Swapping residues in an antibody against a manganese transport regulator

The starting design is an antibody Fv whose heavy-chain and light-chain loops sit around the end of a helix, and the loop after it, in the manganese transport regulator of Bacillales. All structures and effects on binding described here come from computer prediction, and none has been measured.

Target: MKHVIPISSKRYILEIYLLQEAHGHATISGIAKVLRVTVSAASKMAGKLKTDGYIHFQPYGTVTLTKAGLEIAKKLFQDHQVLMEFYQIIGVEEKLIKKKVREVEMHIGTEVVFKIKSFIENHKKNA

Starting design: VH: QVQLVQSGAEVKKPGASVKVSCKASGYTYDFVSINWMRQAPGQGLEWMGWIYAYTDDTKYADKFQGRVTFTLDTSISTAYMELSRLRSDDTAVYYCARPNFGDGGPLAYWGQGTLVTVSS VL: DVVMTQSPLSLPVTLGQPASISCRSSQSLVDSNGNSRLHWYLQKPGQSPQLLIYKVSNRYSGVPDRFSGSGSGTDFTLKISRVEAEDVGVYYCMQSVEETSTFGQGTKLEIK

Backbone model:
Amino acid sequence: MKHVIPISSKRYILEIYLLQEAHGHATISGIAKVLRVTVSAASKMAGKLKTDGYIHFQPYGTVTLTKAGLEIAKKLFQDHQVLMEFYQIIGVEEKLIKKKVREVEMHIGTEVVFKIKSFIENHKKNA
Amino acid sequence: QVQLVQSGAEVKKPGASVKVSCKASGYTYDFVSINWMRQAPGQGLEWMGWIYAYTDDTKYADKFQGRVTFTLDTSISTAYMELSRLRSDDTAVYYCARPNFGDGGPLAYWGQGTLVTVSS
Amino acid sequence: DVVMTQSPLSLPVTLGQPASISCRSSQSLVDSNGNSRLHWYLQKPGQSPQLLIYKVSNRYSGVPDRFSGSGSGTDFTLKISRVEAEDVGVYYCMQSVEETSTFGQGTKLEIK
């Protein structure tokens, strides 16, 4: 049976990765702010992600990704970058690209993102 | 290859405000913070804070809280730092800097600096 | 606030000789993964700072292998195995363990 990671867990894993790359660390308060949830909700989800083996989390400490969490985050980020580049190529307004990618990235599916990546690569060859 | 290009030197009177720009050129996709530092003549680097390009969230060093505002115009890939109620000891070179994505947060790219002189 | 303390503040060195710069933090820089969030920058005369070493010991792209970093927790060292003329400038350590960052005072390296 394939392991299925909930969309909410994927959103948290990706945002923790982005915060880590943006500032060198992630905190519960920073995660809550980025995701526009309460600190209590972020803390509860962090507890679940720790139990599931995707993050290290200590009270009053930083939140970091485990090896397993980091591998998921990097894959999600690859898909995120593909969608960002795709929207730029098809002429979505620069100021809207981030918002539009966030709206679809967890739902679009890896098989579709792979096709979009192929389109981008072909587009670059013909440019 | 990201370049950060800052606005030119400014001379201000005490009590005024200054707004320094920091434009990213080249590849414009950014999911990193833009950090602001300053360096008074003959002194060391002082961290002022950051703005996170992805969400427009900000963090200010306590010393500057209430006097500094960071903003971002993503349509022109430009971050701004505005410092108000200037004093003579705000005379410094102001730098913007950002991480290289994938390095885990260290400030890999720096602007050329903007000298702000506050004198009566 | 995390206070970063560098020593020495002034470091005259003969060309070709080793140099060592110390950085101490007022609290541990270790994150929840066990990594110390300590970075080293060089500001050459008239230039913006440049990243040399991140997370204690990782040389940034293009940094010569004569530069090395070590340490953990609260005590860190930057070493230059053989100082060259291009190494002149001010060296800063910086912590990024919390949402705020702090620089050390700087160490001015000069050729005597």

Numbering runs sequentially along each chain. Heavy-chain Phe101 lies against target Tyr17, Leu18, Glu21 and Phe77, and the backbone of the next three residues hydrogen-bonds to target Glu21. Heavy-chain Trp50 and Tyr52 meet target His23, while the light chain reaches target loops around His25 and Thr64. This design is the first reference, and each variant is built on and compared with the reference of the moment.

What happens with lysine in place of heavy-chain Gly104 and glycine in place of light-chain Asp31?

Prediction: This variant is predicted to impair binding severely. In the reference, the Gly104 backbone bonds to target Glu21 and Asp31 rests on target Thr64. The variant cannot be placed reliably, so its contacts are unknown, but lysine may crowd a closely fitting loop.

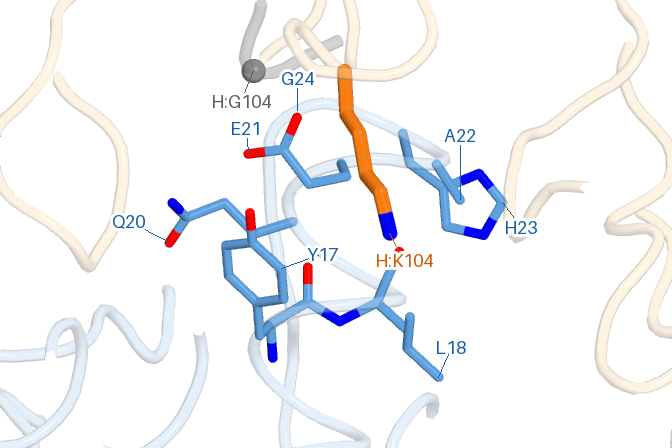
Lysine (orange) in place of heavy-chain Gly104 (gray), overlaid on the reference pose, with target residues including Gln20, Glu21 and Ala22 in blue. Throughout, dashed lines are the polar contacts of just the one model drawn; only those that persist from model to model count as bonds in the text.

What about isoleucine in place of heavy-chain Gly105 and aspartate in place of light-chain Glu99?

Prediction: The pair is predicted to impair binding. Gly105 only grazes the target, whereas Glu99 contacts target His25 and hydrogen-bonds to target Thr27. No dependable pose emerges, though added bulk or the shorter acid's reduced reach could be responsible.

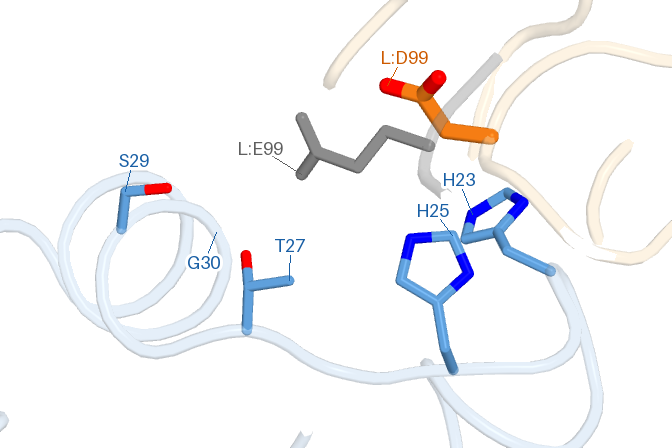
Aspartate in place of light-chain Glu99, near target His23, His25 and Thr27.

How does the design fare with phenylalanine in place of heavy-chain Tyr54 and glycine in place of light-chain Asn33?

Prediction: Binding is predicted to improve, and this variant becomes the reference. Phenylalanine keeps contact with target Lys98 but loses target Leu18 and Arg102. Glycine trades asparagine's hydrogen bonds to target His56, Thr64 and Leu65 for a backbone bond to Thr64, and heavy-chain Phe101 gains target Ala22. These contacts do not readily explain the gain; glycine may let its loop settle more comfortably.

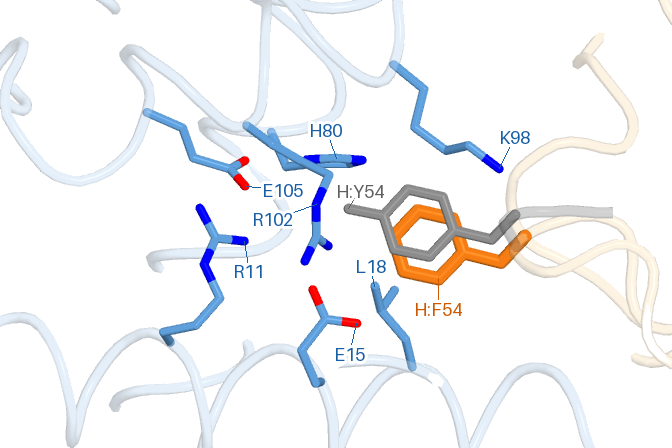
Phenylalanine in place of heavy-chain Tyr54, with target Leu18, Lys98 and Arg102.

What follows from serine in place of heavy-chain Tyr27 and glutamate in place of heavy-chain Phe54?

Prediction: These swaps are predicted to impair binding greatly. Neither residue at position 27 holds the target. Glutamate forms a salt bridge with target Lys98, but heavy-chain Ser33 and Phe101 lose contacts with target Ala22, and heavy-chain Gly102 loses its bond to target Glu21. A new charge pair apparently cannot offset a disturbed center.

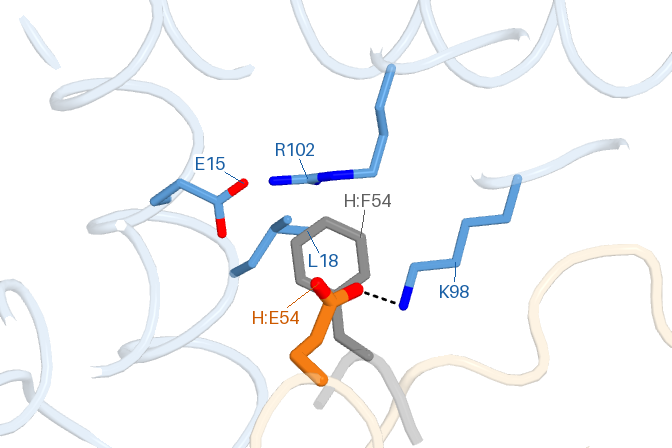
Glutamate in place of heavy-chain Phe54, with target Glu15, Leu18 and Lys98.

What is the effect of threonine in place of heavy-chain Ser33 and aspartate in place of light-chain Glu99?

Prediction: Together they are predicted to impair binding sharply. Ser33 shares a backbone hydrogen bond with target Ala22 and lies against target His23, while threonine merely brushes both. Aspartate loses glutamate's contact with target His25. Even chemically similar residues seem to fit this stretch differently.

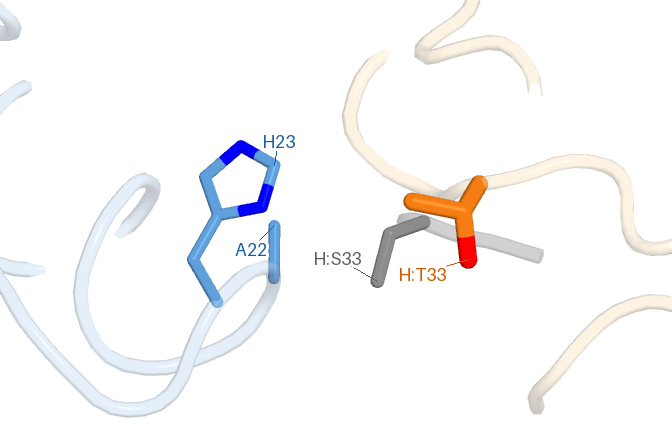
Threonine in place of heavy-chain Ser33, beside target Ala22 and His23.

What comes of tryptophan in place of heavy-chain Asp30 and tyrosine in place of heavy-chain Phe54?

Prediction: The combination is predicted to improve binding and becomes the reference. Asp30 sits near the like charge of target Glu94, whereas tryptophan rests against target Met84, Glu94 and Lys98. The restored tyrosine hydrogen-bonds to target Glu15 and touches target Leu18, Val34 and Lys98. A ring with a hydroxyl plausibly suits this partly polar patch, though either swap could supply the gain.

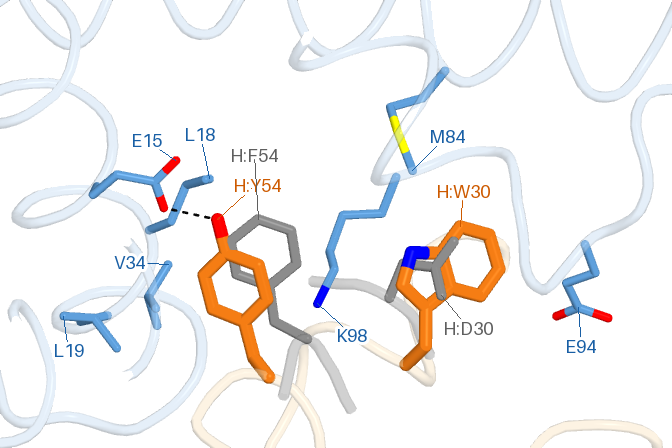
Tyrosine in place of heavy-chain Phe54 and tryptophan in place of heavy-chain Asp30, with target Glu15, Leu18, Met84, Glu94 and Lys98.

What about leucine in place of heavy-chain Phe101 and lysine in place of light-chain Val97?

Prediction: This is predicted to impair binding. Leucine keeps target Glu21, Ala22 and Phe77 but loses target Leu18, suggesting that the larger ring fills this site better. Light-chain position 97 only skims the target with either residue.

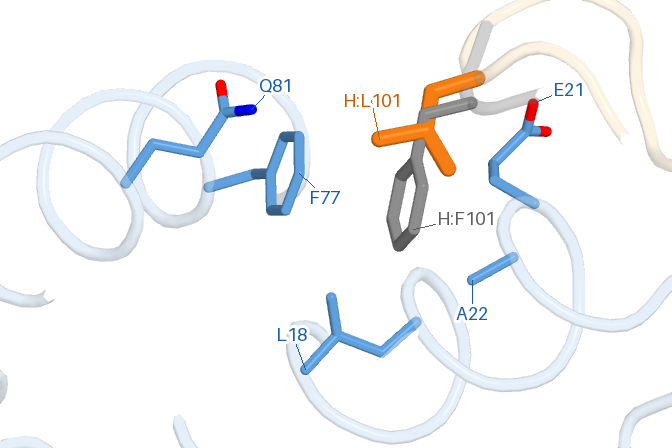
Leucine in place of heavy-chain Phe101, among target Leu18, Glu21, Ala22 and Phe77.

How does binding respond to tyrosine in place of light-chain Gly33 and histidine in place of light-chain Arg37?

Prediction: A large impairment is predicted. Tyrosine leans on target His56 and Thr64 but lacks glycine's backbone bond, and neighboring light-chain Ser32 loses its contacts with both. Histidine, probably too short, drops arginine's hydrogen bond to the backbone of target Gly24.

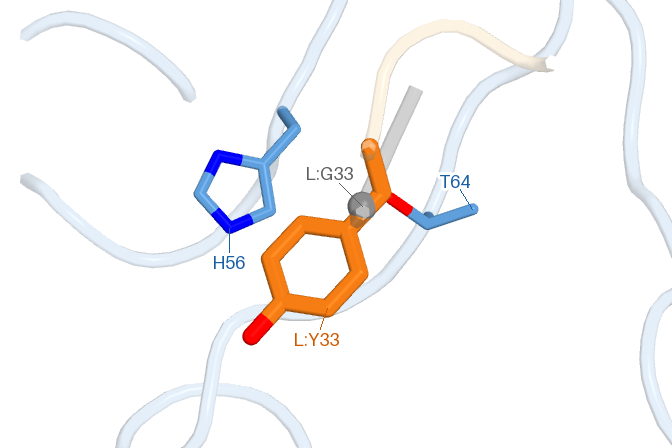
Tyrosine in place of light-chain Gly33, beside target His56 and Thr64.

What happens with isoleucine in place of heavy-chain Gly104 and aspartate in place of light-chain Glu99?

Prediction: The variant is predicted to impair binding severely. In the reference, Gly104 bonds to target Glu21, and Glu99 engages target His23, His25 and Thr27. The variant has no trustworthy pose, so crowding at heavy-chain position 104 is only a possible cause.

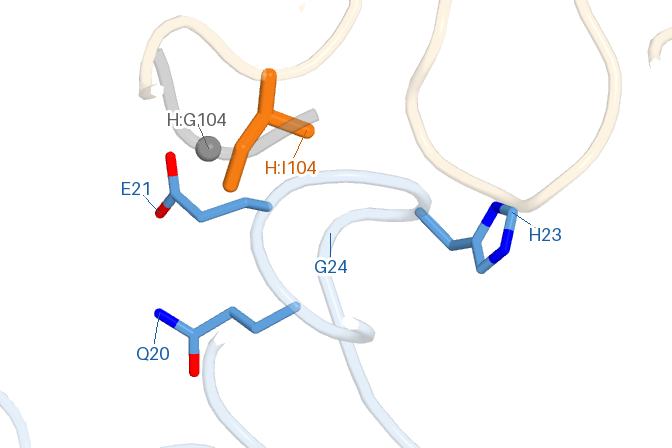
Isoleucine in place of heavy-chain Gly104, near target Gln20, Glu21 and Gly24.

What results from aspartate in place of both heavy-chain Trp30 and light-chain Glu99?

Prediction: The two swaps are predicted to impair binding. Tryptophan's packing dwindles to a faint touch on target Lys98. The shorter light-chain acid loses target His23 and Thr27 and scarcely reaches target His25. Heavy-chain Ser33 also lets go of target Ala22 and His23, so the disturbance appears to spread.

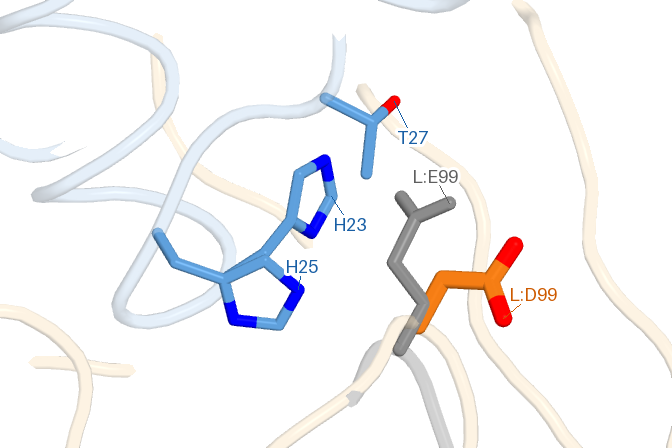
Aspartate in place of light-chain Glu99, with target His23, His25 and Thr27.

What about phenylalanine in place of heavy-chain Tyr29 and aspartate in place of heavy-chain Trp30?

Prediction: This pair is predicted to improve binding, making it the reference. Position 29 has no lasting target contact before or after, and position 30 gives up target Met84, Glu94 and Lys98. Heavy-chain Phe101 gains target Tyr17, but other contacts disappear, leaving the improvement unexplained. Tryptophan's packing seems dispensable.

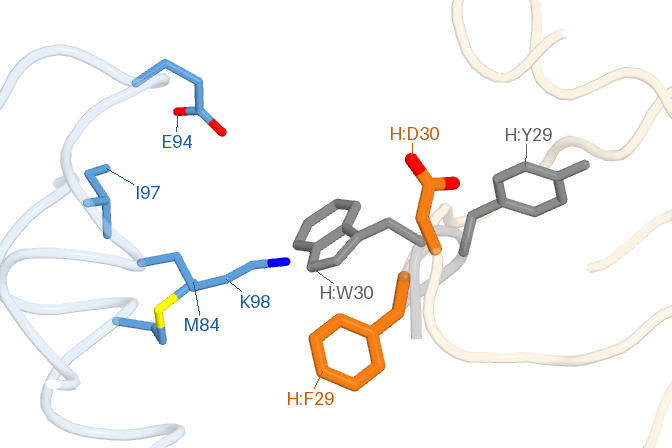
Aspartate in place of heavy-chain Trp30 and phenylalanine in place of heavy-chain Tyr29, with target Met84, Glu94 and Lys98.

How does the design fare with isoleucine in place of heavy-chain Gly105 and glycine in place of light-chain Glu99?

Prediction: Impaired binding is predicted. Isoleucine, like the glycine it replaces, hardly meets the target. Removing the glutamate side chain costs a hydrogen bond to target His23 and packing against target His25 and Thr27, which may account for part of the decline.

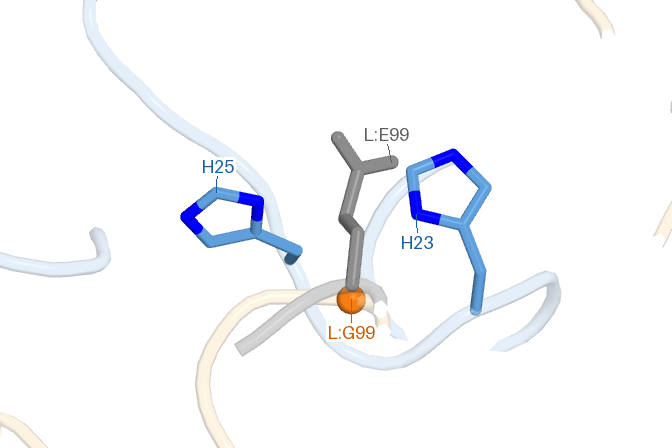
Glycine in place of light-chain Glu99, with the reference binder overlaid on the variant's pose beside target His23 and His25.

What follows from isoleucine in place of heavy-chain Gly105 and glutamine in place of light-chain Glu98?

Prediction: These swaps are predicted to impair binding greatly. Glutamine preserves the backbone bond to target His25, while isoleucine finds no stable contact. Elsewhere some contacts form, but heavy-chain Tyr54, Thr55 and Pro99 lose target Leu19, Gly30 and His23, respectively. Isoleucine may distort its loop, although the contacts leave the size of the effect unclear.

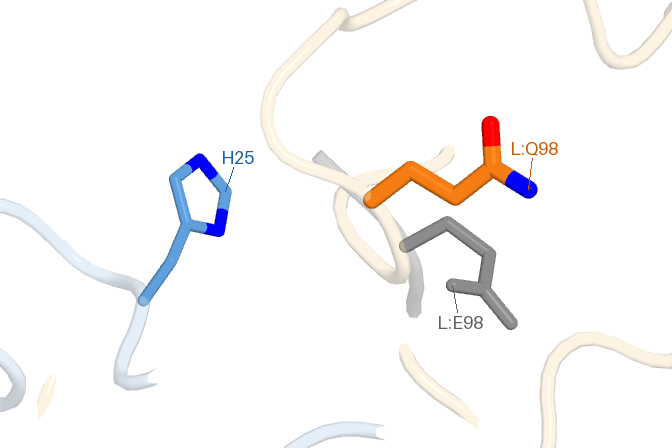
Glutamine in place of light-chain Glu98, beside target His25.

What is the effect of lysine in place of heavy-chain Tyr54 and tyrosine in place of heavy-chain Asp56?

Prediction: The variant is predicted to impair binding sharply. Lysine makes a salt bridge with target Glu15 but loses the ring's packing against target Leu19 and Val34. Asp56 only brushes target Lys33, and its replacement holds nothing. Charge again seems a poor substitute for a ring at heavy-chain position 54.

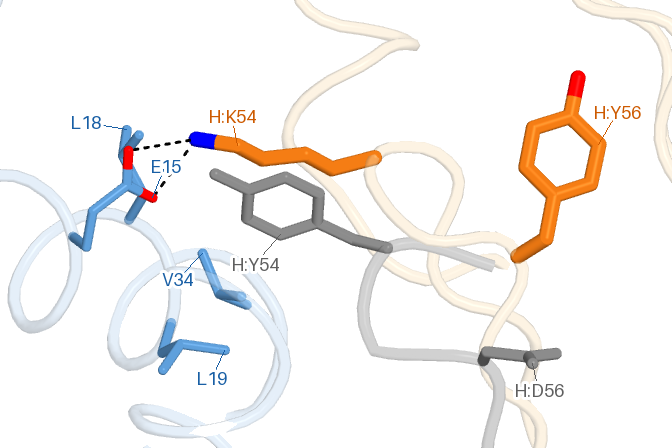
Lysine in place of heavy-chain Tyr54 and tyrosine in place of heavy-chain Asp56, with target Glu15, Leu19 and Val34.

The best design overall is the reference carrying phenylalanine in place of heavy-chain Tyr29 and glycine in place of light-chain Asn33. These are its only differences from the start, yet it is predicted to bind far better.

Best design: VH: QVQLVQSGAEVKKPGASVKVSCKASGYTFDFVSINWMRQAPGQGLEWMGWIYAYTDDTKYADKFQGRVTFTLDTSISTAYMELSRLRSDDTAVYYCARPNFGDGGPLAYWGQGTLVTVSS VL: DVVMTQSPLSLPVTLGQPASISCRSSQSLVDSGGNSRLHWYLQKPGQSPQLLIYKVSNRYSGVPDRFSGSGSGTDFTLKISRVEAEDVGVYYCMQSVEETSTFGQGTKLEIK

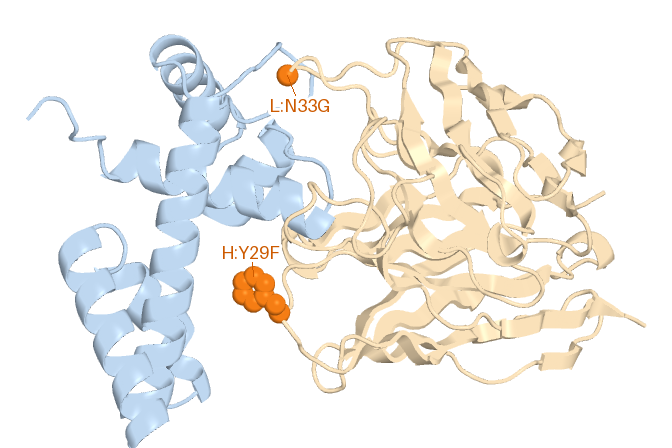
The whole complex, with the target pale blue, the binder pale orange and side chains that differ from the start as orange spheres.

The predictions favor a binder that closely follows the target from Glu21 to His25. On the heavy chain, that means a small serine at 33, aromatic rings at 50, 52 and 101, and glycines at 104 and 105, in the loop whose backbone bonds to target Glu21. Heavy-chain position 54 favors a ring, with tyrosine also able to reach target Glu15. Heavy-chain Phe29 belongs to the best combination without a steady target contact.

On the light chain, the predictions favor glycine at 33 beside target Thr64, arginine at 37 for the backbone of target Gly24, and the full length of glutamate at 99. They disfavor shortening that glutamate, adding bulk at heavy-chain 104 or 105, and trading the ring at heavy-chain 54 for a charge. Every variant pairs two swaps, so these preferences for single positions remain inferences.